# Side-chain edits in a minibinder against a Kwoniella MPN domain-containing protein

Target, an MPN domain-containing protein from Kwoniella: MAATSSTTTKYTYTLTPLSYTLPILHAARYPSSTVIGVFLSSSSLGSESAELPIAVDEAIPLIHQHTTLSPITKASLSLVEEYAKLNKKRIVGIYVARAAEFAGAGLGRSGERILRALRESWDGVFGLLLDDEKLTAGEAAYIPYLPVANSPDFKPSTSNPTLTDSGSNTLPGPFSLPELPANLPTRVIEVIREQRIHSDLRDFDDHLDDP

Starting binder, 63 residues: MKSPKERFEEIRKKPLEEMSEEERKEVANELPELLYMIATGEISEEEGEEYLKKFAEVLFKKS

This is the structural model for those sequences.
Amino acid sequence: MAATSSTTTKYTYTLTPLSYTLPILHAARYPSSTVIGVFLSSSSLGSESAELPIAVDEAIPLIHQHTTLSPITKASLSLVEEYAKLNKKRIVGIYVARAAEFAGAGLGRSGERILRALRESWDGVFGLLLDDEKLTAGEAAYIPYLPVANSPDFKPSTSNPTLTDSGSNTLPGPFSLPELPANLPTRVIEVIREQRIHSDLRDFDDHLDDP
Amino acid sequence: MKSPKERFEEIRKKPLEEMSEEERKEVANELPELLYMIATGEISEEEGEEYLKKFAEVLFKKS
């Protein structure tokens, strides 16, 4: 089989602080199991020319079960699709965090199935795989997966570590982190270590509202 | 004053035919918080399934 030679996407994406952080909090709650969720964007509906970055402005967890893709997981995805339509948003991607024993094993069968289905609706969908090693190092913690030209597959994007002039705020591929707060990846891991994130996601929002 | 769980319970109990179009949209906008609470364990999987069944009735086909 000829190797898939390149990913093809015409879009660039900017994560928000919440869309960067929520998948990490979800994964930290269930460290021994796979978690999956989706990303939404309101800006993706109005930018067919793709001249401006797509703002990835919401992350919503899907229901996780003991099996890889349960009926309740599919139902929660369908509910989120309807929520997105009602709020004039599009599902633009997914996130996946795998248990440590699956390090290096990619998005998994469930993540790949969801991505392929979403791609039939919109050609700009992406996956973000949580990288535990980068997370604990306080670096931008995701490995992007982008659609491959002329293939149903998705391929990881890698970065050149010798060109990390932007510090900890860089992701590989066409993704950027928000300018504020500075050093978001470092701040997120500090919050997790100090706050015992097992309490809830709302405590993180309260920290962001201090005047 | 109502907690999210109290709001979800009110939604679950209210018959669909008694909901206005505006109320159905308000239910739809509660979905992310419901999913967050199931994901964090604040709502059990069993309770979450009960609420999600009602949300599906509201969202999928009552037009």
């Amino acid at each position: 089989m000829a190797a898939t030679s390149s990913t093809t996407t015409k879009y660039t994406y900017t994560l928000t602080p919440l869309s960067y952080t929520l998948p990490i909090l979800h994964a930290a709650r269930y460290p021994s199991s796979t978690v999956i969720g989706v990303f939404l964007s309101s800006s993706s509906l109005g930018s067919e020319s793709a001249e401006l970055p797509i703002a990835v402005d919401e992350a919503i967890p899907l229901i996780h079960q003991h099996t890889t893709l349960s009926p309740i997981t599919k139902a929660s995805l369908s509910l989120v699709e309807e929520y997105a339509k009602l709020n004039k948003k599009r599902i633009v991607g997914i996130y996946v965090a795998r248990a440590a024993e699956f390090a290096g094993a990619g998005l998994g069968r469930s993540g790949e199935r969801i991505l392929r289905a979403l791609r039939e609706s919109w050609d700009g969908v992406f996956g973000l795989l949580l990288d535990d090693e980068k997370l604990t190092a306080g670096e931008a913690a995701y490995i992007p997966y982008l659609p491959v030209a002329n293939s149903p597959d998705f391929k990881p994007s890698t970065s050149n570590p010798t060109l990390t002039d932007s510090g900890s705020n860089t992701l590989p591929g066409p993704f950027s982190l928000p300018e504020l707060p500075a050093n978001l990846p470092t701040r997120v891991i500090e919050v997790i270590r100090e706050q015992r994130i097992h309490s809830d996601l709302r405590d993180f929002d309260d920290h962001l509202d201090d005047p | 004053m109502k907690s999210p769980k109290e709001r979800f319970e009110e939604i679950r109990k209210k018959p669909l035919e008694e909901m206005s179009e505006e109320e159905r949209k308000e239910v739809a906008n509660e979905l992310p918080e419901l999913l967050y609470m199931i994901a964090t364990g604040e709502i059990s999987e069993e309770e979450g399934e009960e609420y999600l069944k009602k949300f599906a009735e509201v969202l999928f086909k009552k037009s």

The site includes a target strand around Ile60 and Pro61, a helical face running from Ile72 to Asn87, and a patch formed by His26, Arg29 and Tyr30. Binder helix 2 reaches all three, while helix 3 lies along the target's Ile72, Leu79 and Glu82. Every structure and outcome here is computed, and no binding has been measured. Each trial edits the best design so far and is compared with it.

1. Asn29Leu, in helix 2, ranks worse and is dropped. The asparagine hydrogen-bonds to target Asn87, whereas leucine has no polar group to offer and only grazes Tyr83 and Asn87. The lost bond probably accounts for the decline.

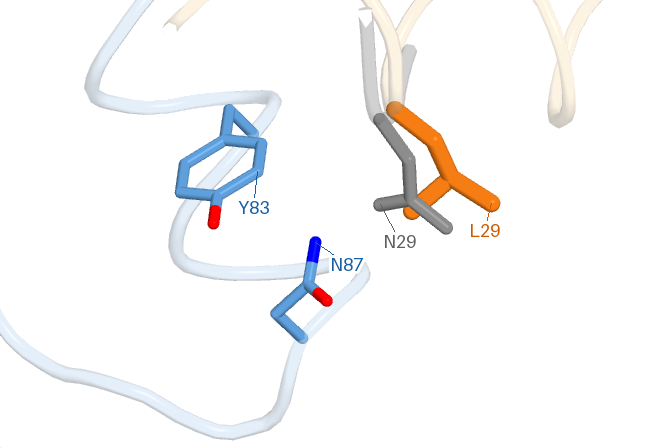
Asn29Leu, with the old side chain in gray, the new one in orange and target Tyr83 and Asn87 in blue. Dashes in these pictures mark polar contacts in a single prediction; some don't hold up in repeat predictions, and the text doesn't count them.

2. Ala39Leu, in helix 2, is inferior by the score and is not kept. Alanine rests against target His26 and Pro61, and its backbone hydrogen-bonds to Tyr30. The variant cannot be placed reliably on the target, so a poor fit for the longer side chain is only a conjecture.

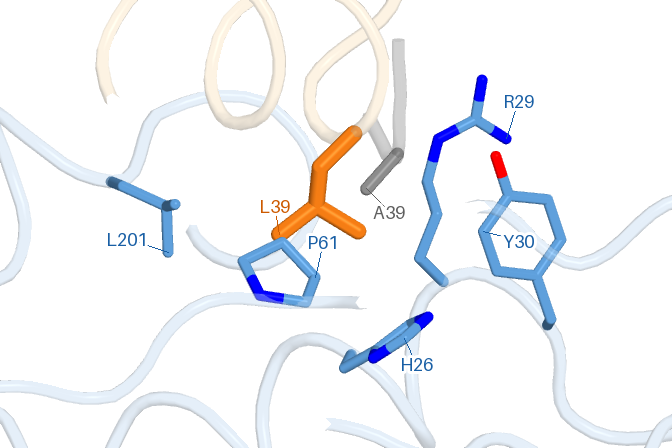
Ala39Leu with target His26, Arg29, Tyr30, Pro61 and Leu201.

3. With Phe60Gln, in the loop after helix 3, predicted affinity rises, and the edit is carried forward. Phenylalanine touches target Ser78, Leu79 and Glu82, while glutamine retains only Leu79. The contacts alone do not explain the gain, though a bulky ring may sit awkwardly at this partly polar spot.

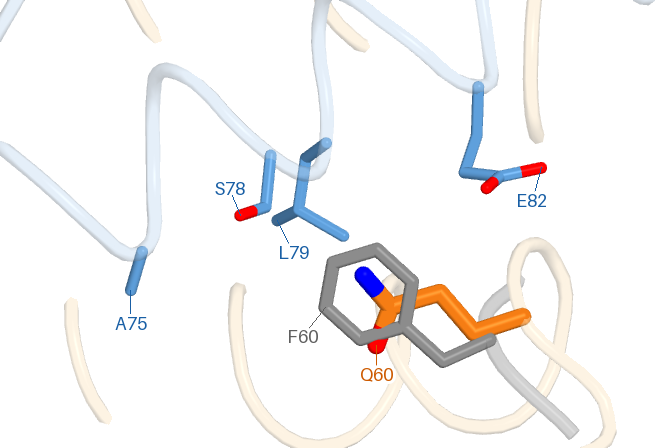
Phe60Gln with target Ala75, Ser78, Leu79 and Glu82.

4. Ala39Val ranks about the same, so alanine stays. Valine preserves the contacts with target His26, Pro61 and Tyr30 and also reaches Ile63. There appears to be room for a small branched side chain, but no reward for it.

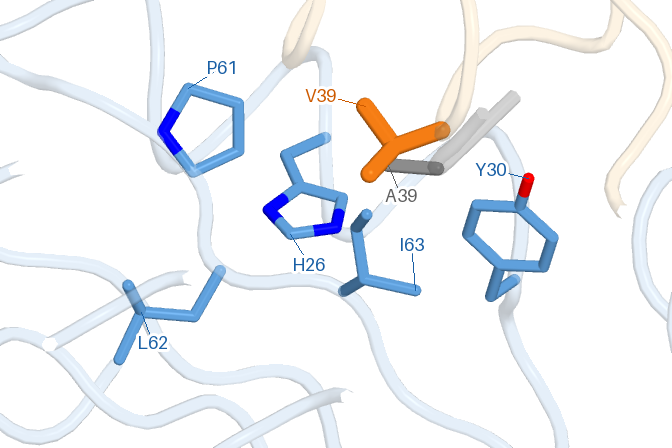
Ala39Val with target His26, Tyr30, Pro61, Leu62 and Ile63.

5. Met37Asn, in helix 2, leaves predicted affinity essentially unchanged and is not adopted. Neither residue makes lasting contact with the target, which probably explains why a polar amide can replace a hydrophobic chain here.

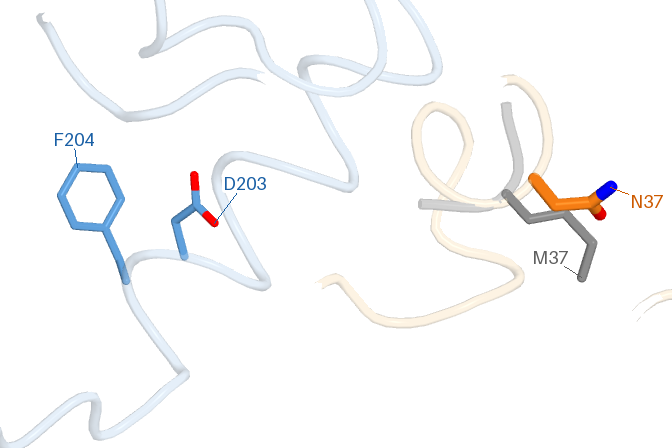
Met37Asn with target Asp203 and Phe204.

6. Pro32Trp, in helix 2, ranks far worse and is discarded. The compact proline ring sits against target Ile60 and Tyr83. Tryptophan may be too large for that space, although the prediction gives no dependable arrangement to inspect.

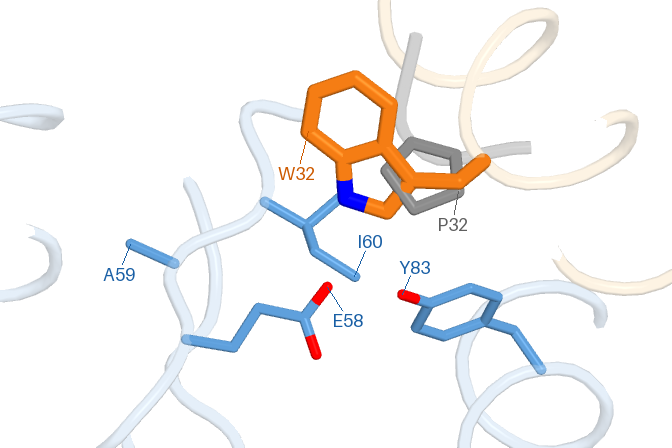
Pro32Trp with target Glu58, Ala59, Ile60 and Tyr83.

7. Predicted affinity falls sharply with Pro32Ile, and proline is retained. Isoleucine still meets target Ile60 and Tyr83 and adds Val80, but the binder shifts. New contacts form, including binder Lys25 with target Leu86, while binder Leu31 leaves target Val80, binder Leu35 leaves target Ile60, and binder Ala39 loses its backbone bond to target Tyr30. The displacement seems to cost more than the new contacts supply.

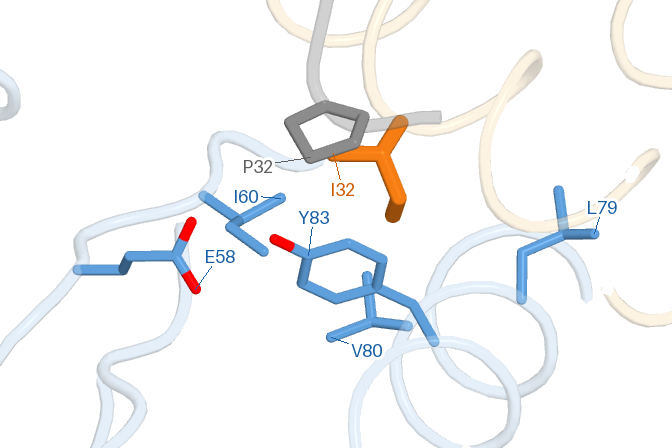
Pro32Ile with target Glu58, Ile60, Leu79, Val80 and Tyr83.

8. Pro32Ala is far inferior by the score and is rejected. No trustworthy placement emerges to show what becomes of the packing against target Ile60 and Tyr83. Because alanine is small, excess bulk cannot explain every loss here. Proline's ring shape, or its constraint on the backbone, may be what matters.

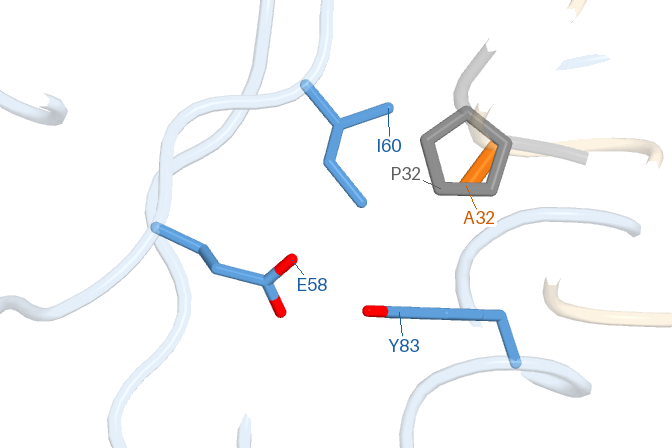
Pro32Ala with target Glu58, Ile60 and Tyr83.

9. Leu35Phe, in helix 2, ranks better and joins Gln60 in the best design so far. Leucine contacts target Ile60 and Ile63. Phenylalanine keeps Ile60 and exchanges Ile63 for Leu62, Ser76 and Val80. The broad ring plausibly fills the largely hydrophobic space between the target's strand and helix more completely.

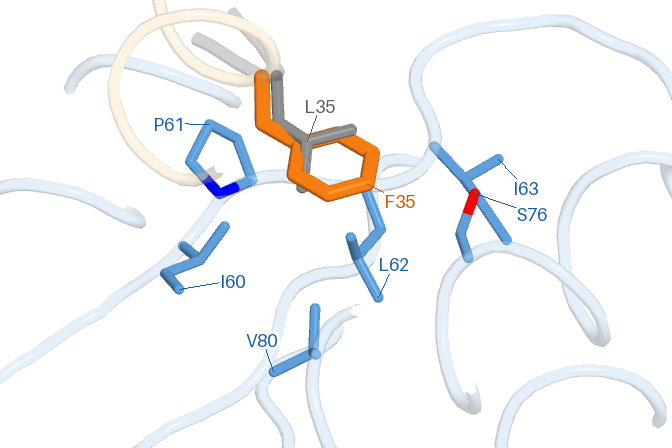
Leu35Phe with target Ile60, Pro61, Leu62, Ile63, Ser76 and Val80.

10. With Asn29Thr, predicted affinity falls steeply, so asparagine stays. The hydrogen bond to target Asn87 disappears and threonine finds no stable partner, although binder Leu31 gains contact with target Tyr83. Together with trial 1, this suggests that the position needs both the polarity and the reach of the asparagine amide.

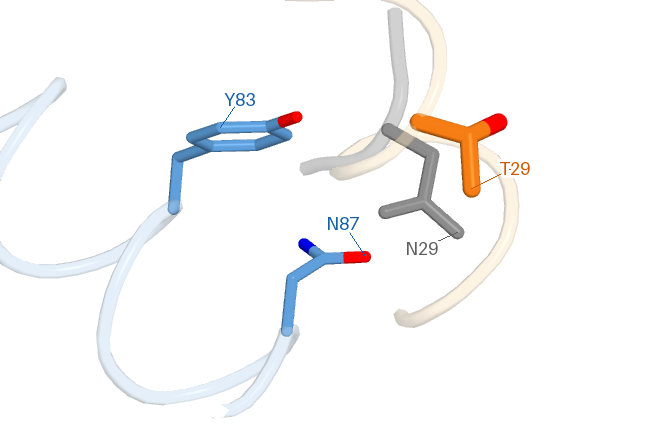
Asn29Thr with target Tyr83 and Asn87.

11. Gln60Leu is superior by the score and is carried forward alongside Phe35. Leucine keeps glutamine's contact with target Leu79 and adds Ser78. Nearby, binder Phe55 now meets target Leu79, and binder Leu59 meets target Glu82. A medium-sized aliphatic side chain may help seat the end of helix 3 against the target helix.

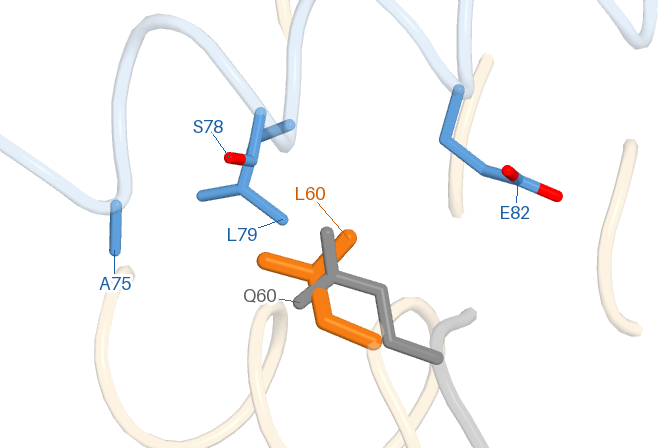
Gln60Leu with target Ala75, Ser78, Leu79 and Glu82.

12. Gly41Glu, in the loop between helices 2 and 3, is about equal by the score and is not kept. Glycine only brushes target Arg29, whereas glutamate forms a salt bridge with it, and binder Ala39 gains a backbone hydrogen bond to the same arginine. The cost of taking charged groups out of water, or of losing a flexible glycine, may offset these additions.

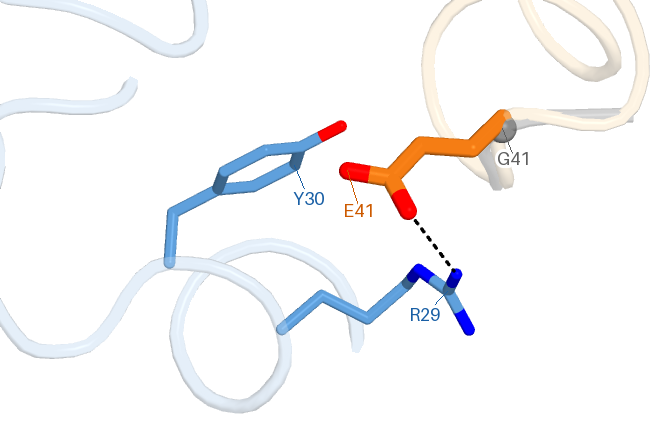
Gly41Glu with target Arg29 and Tyr30.

13. Leu60Glu ranks worse, and leucine remains. The packing against target Ser78 and Leu79 is lost, with nothing persistent in its place. A carboxylate is a poor partner for that leucine and may also be repelled by target Glu82.

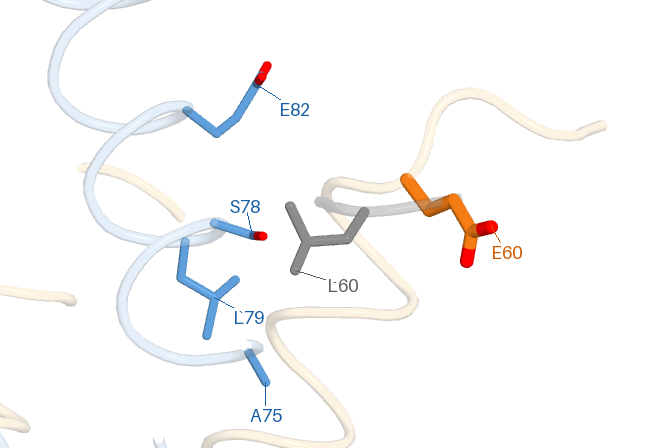
Leu60Glu with target Ala75, Ser78, Leu79 and Glu82.

14. Predicted affinity holds roughly level with Lys53His, in helix 3, and the edit is set aside. Lysine makes only glancing contact with target Ile72, and histidine makes none that lasts, so there is apparently little to lose.

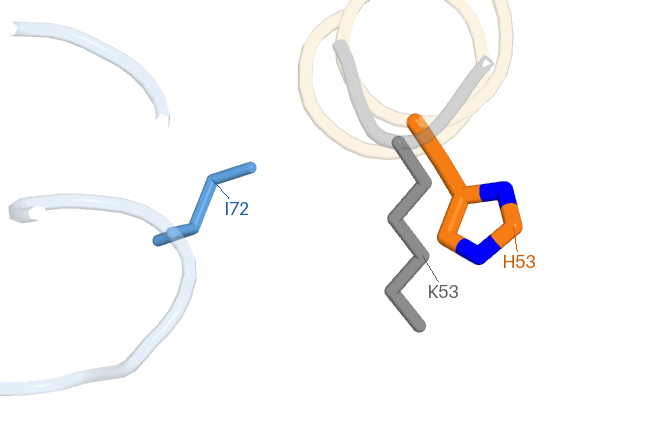
Lys53His with target Ile72.

15. Pro32Val is inferior by the score and is dropped. Like proline, valine lies against target Ile60 and Tyr83. Binder Arg24, Lys25 and Ile38 gain contacts with target Leu86, Asn87 and Tyr30, respectively, while binder Leu59 parts from target Glu82. These changes do not clearly explain the decline, but they fit a role for proline in positioning helix 2.

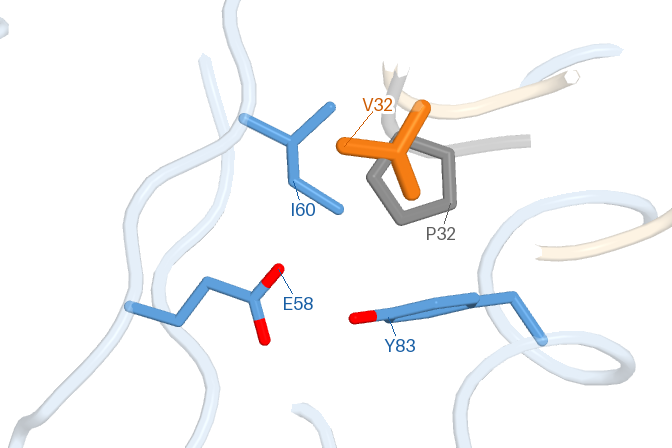
Pro32Val with target Glu58, Ile60 and Tyr83.

16. Pro32Leu ranks far worse and is not adopted. Contact with target Ile60 and Tyr83 survives, and binder Leu16 and Arg24 gain packing around target Leu86. However, binder Asn29 loses its bond to target Asn87, and binder Phe35 and Leu59 lose target Leu62 and Leu79, respectively. The penalty probably comes from this disturbance across the interface.

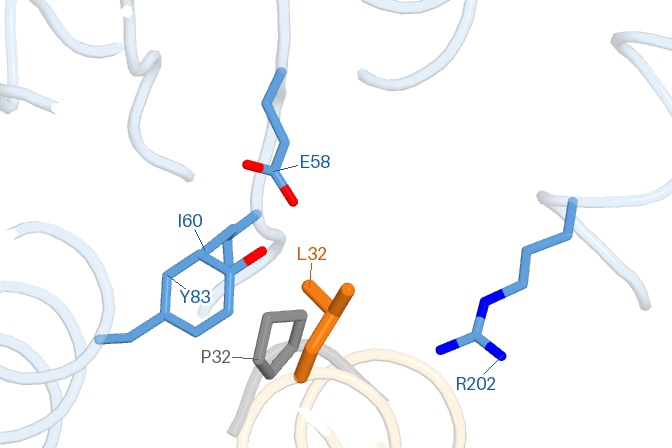
Pro32Leu with target Glu58, Ile60, Tyr83 and Arg202.

17. With Ala28Trp, in helix 2, predicted affinity falls by a wide margin, and alanine is retained. Alanine lightly touches target Tyr83 and Leu86, and the variant has no reliable modelled position. The large indole probably collides with the target helix, since light contact need not mean spare room.

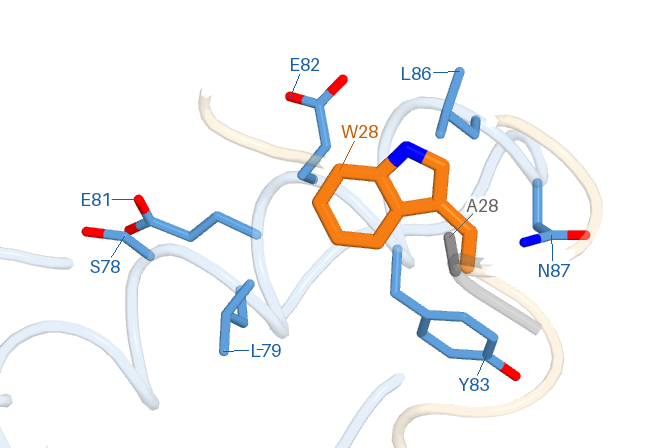
Ala28Trp laid onto the earlier design's pose, with target residues including Leu79, Glu82, Tyr83 and Leu86.

18. Glu49Ala, in helix 3, ranks about the same, so glutamate stays. The edit removes a hydrogen bond to target Ser70, and binder Leu59 loses contact with target Glu82. Neither interaction appears to contribute much in this design.

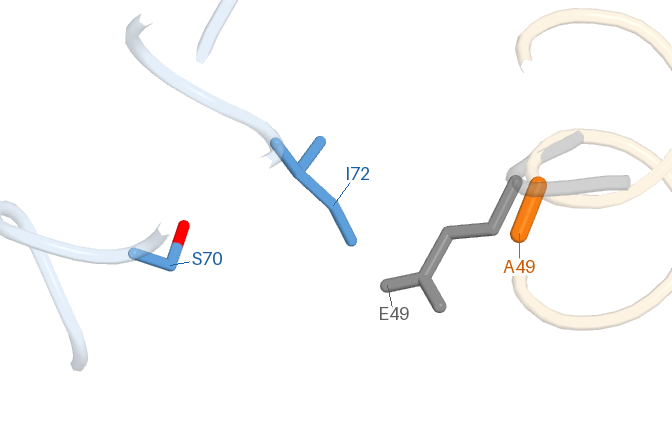
Glu49Ala with target Ser70 and Ile72.

The best design overall is the one from trial 11: MKSPKERFEEIRKKPLEEMSEEERKEVANELPELFYMIATGEISEEEGEEYLKKFAEVLLKKS

It differs from the start by Leu35Phe and Phe60Leu, the latter reached by way of glutamine. It ranks far better than the starting design, and its interface is predicted with confidence.

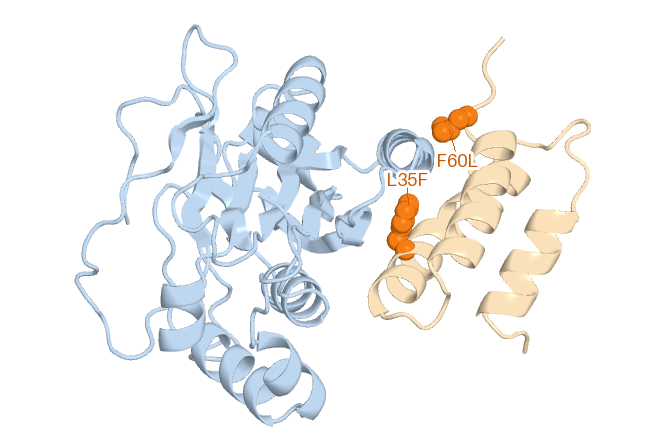
The final complex, with the target in pale blue, the binder in pale orange and the changed side chains, Phe35 and Leu60, as orange spheres.

The predictions favor a binder that presents a closely fitted helix 2 to this target. Binder position 29 does best with asparagine, which hydrogen-bonds to target Asn87, and position 32 with proline against target Ile60 and Tyr83. Position 35 benefits from an aromatic ring among target Ile60, Leu62, Ser76 and Val80. Small residues suit binder positions 28 and 39, with valine tolerated at 39. Binder position 60 favors leucine, which joins binder Leu31, Phe55 and Leu59 in a hydrophobic cluster around target Leu79.

The predictions argue against replacing binder Pro32 or Asn29, and against tryptophan at 28, leucine at 39, and phenylalanine or glutamate at 60. The edits tried at binder positions 37, 41, 49 and 53 make little difference, even when they add a salt bridge or remove a hydrogen bond. Fit at the center of the site appears to count for more than extra polar contacts around it.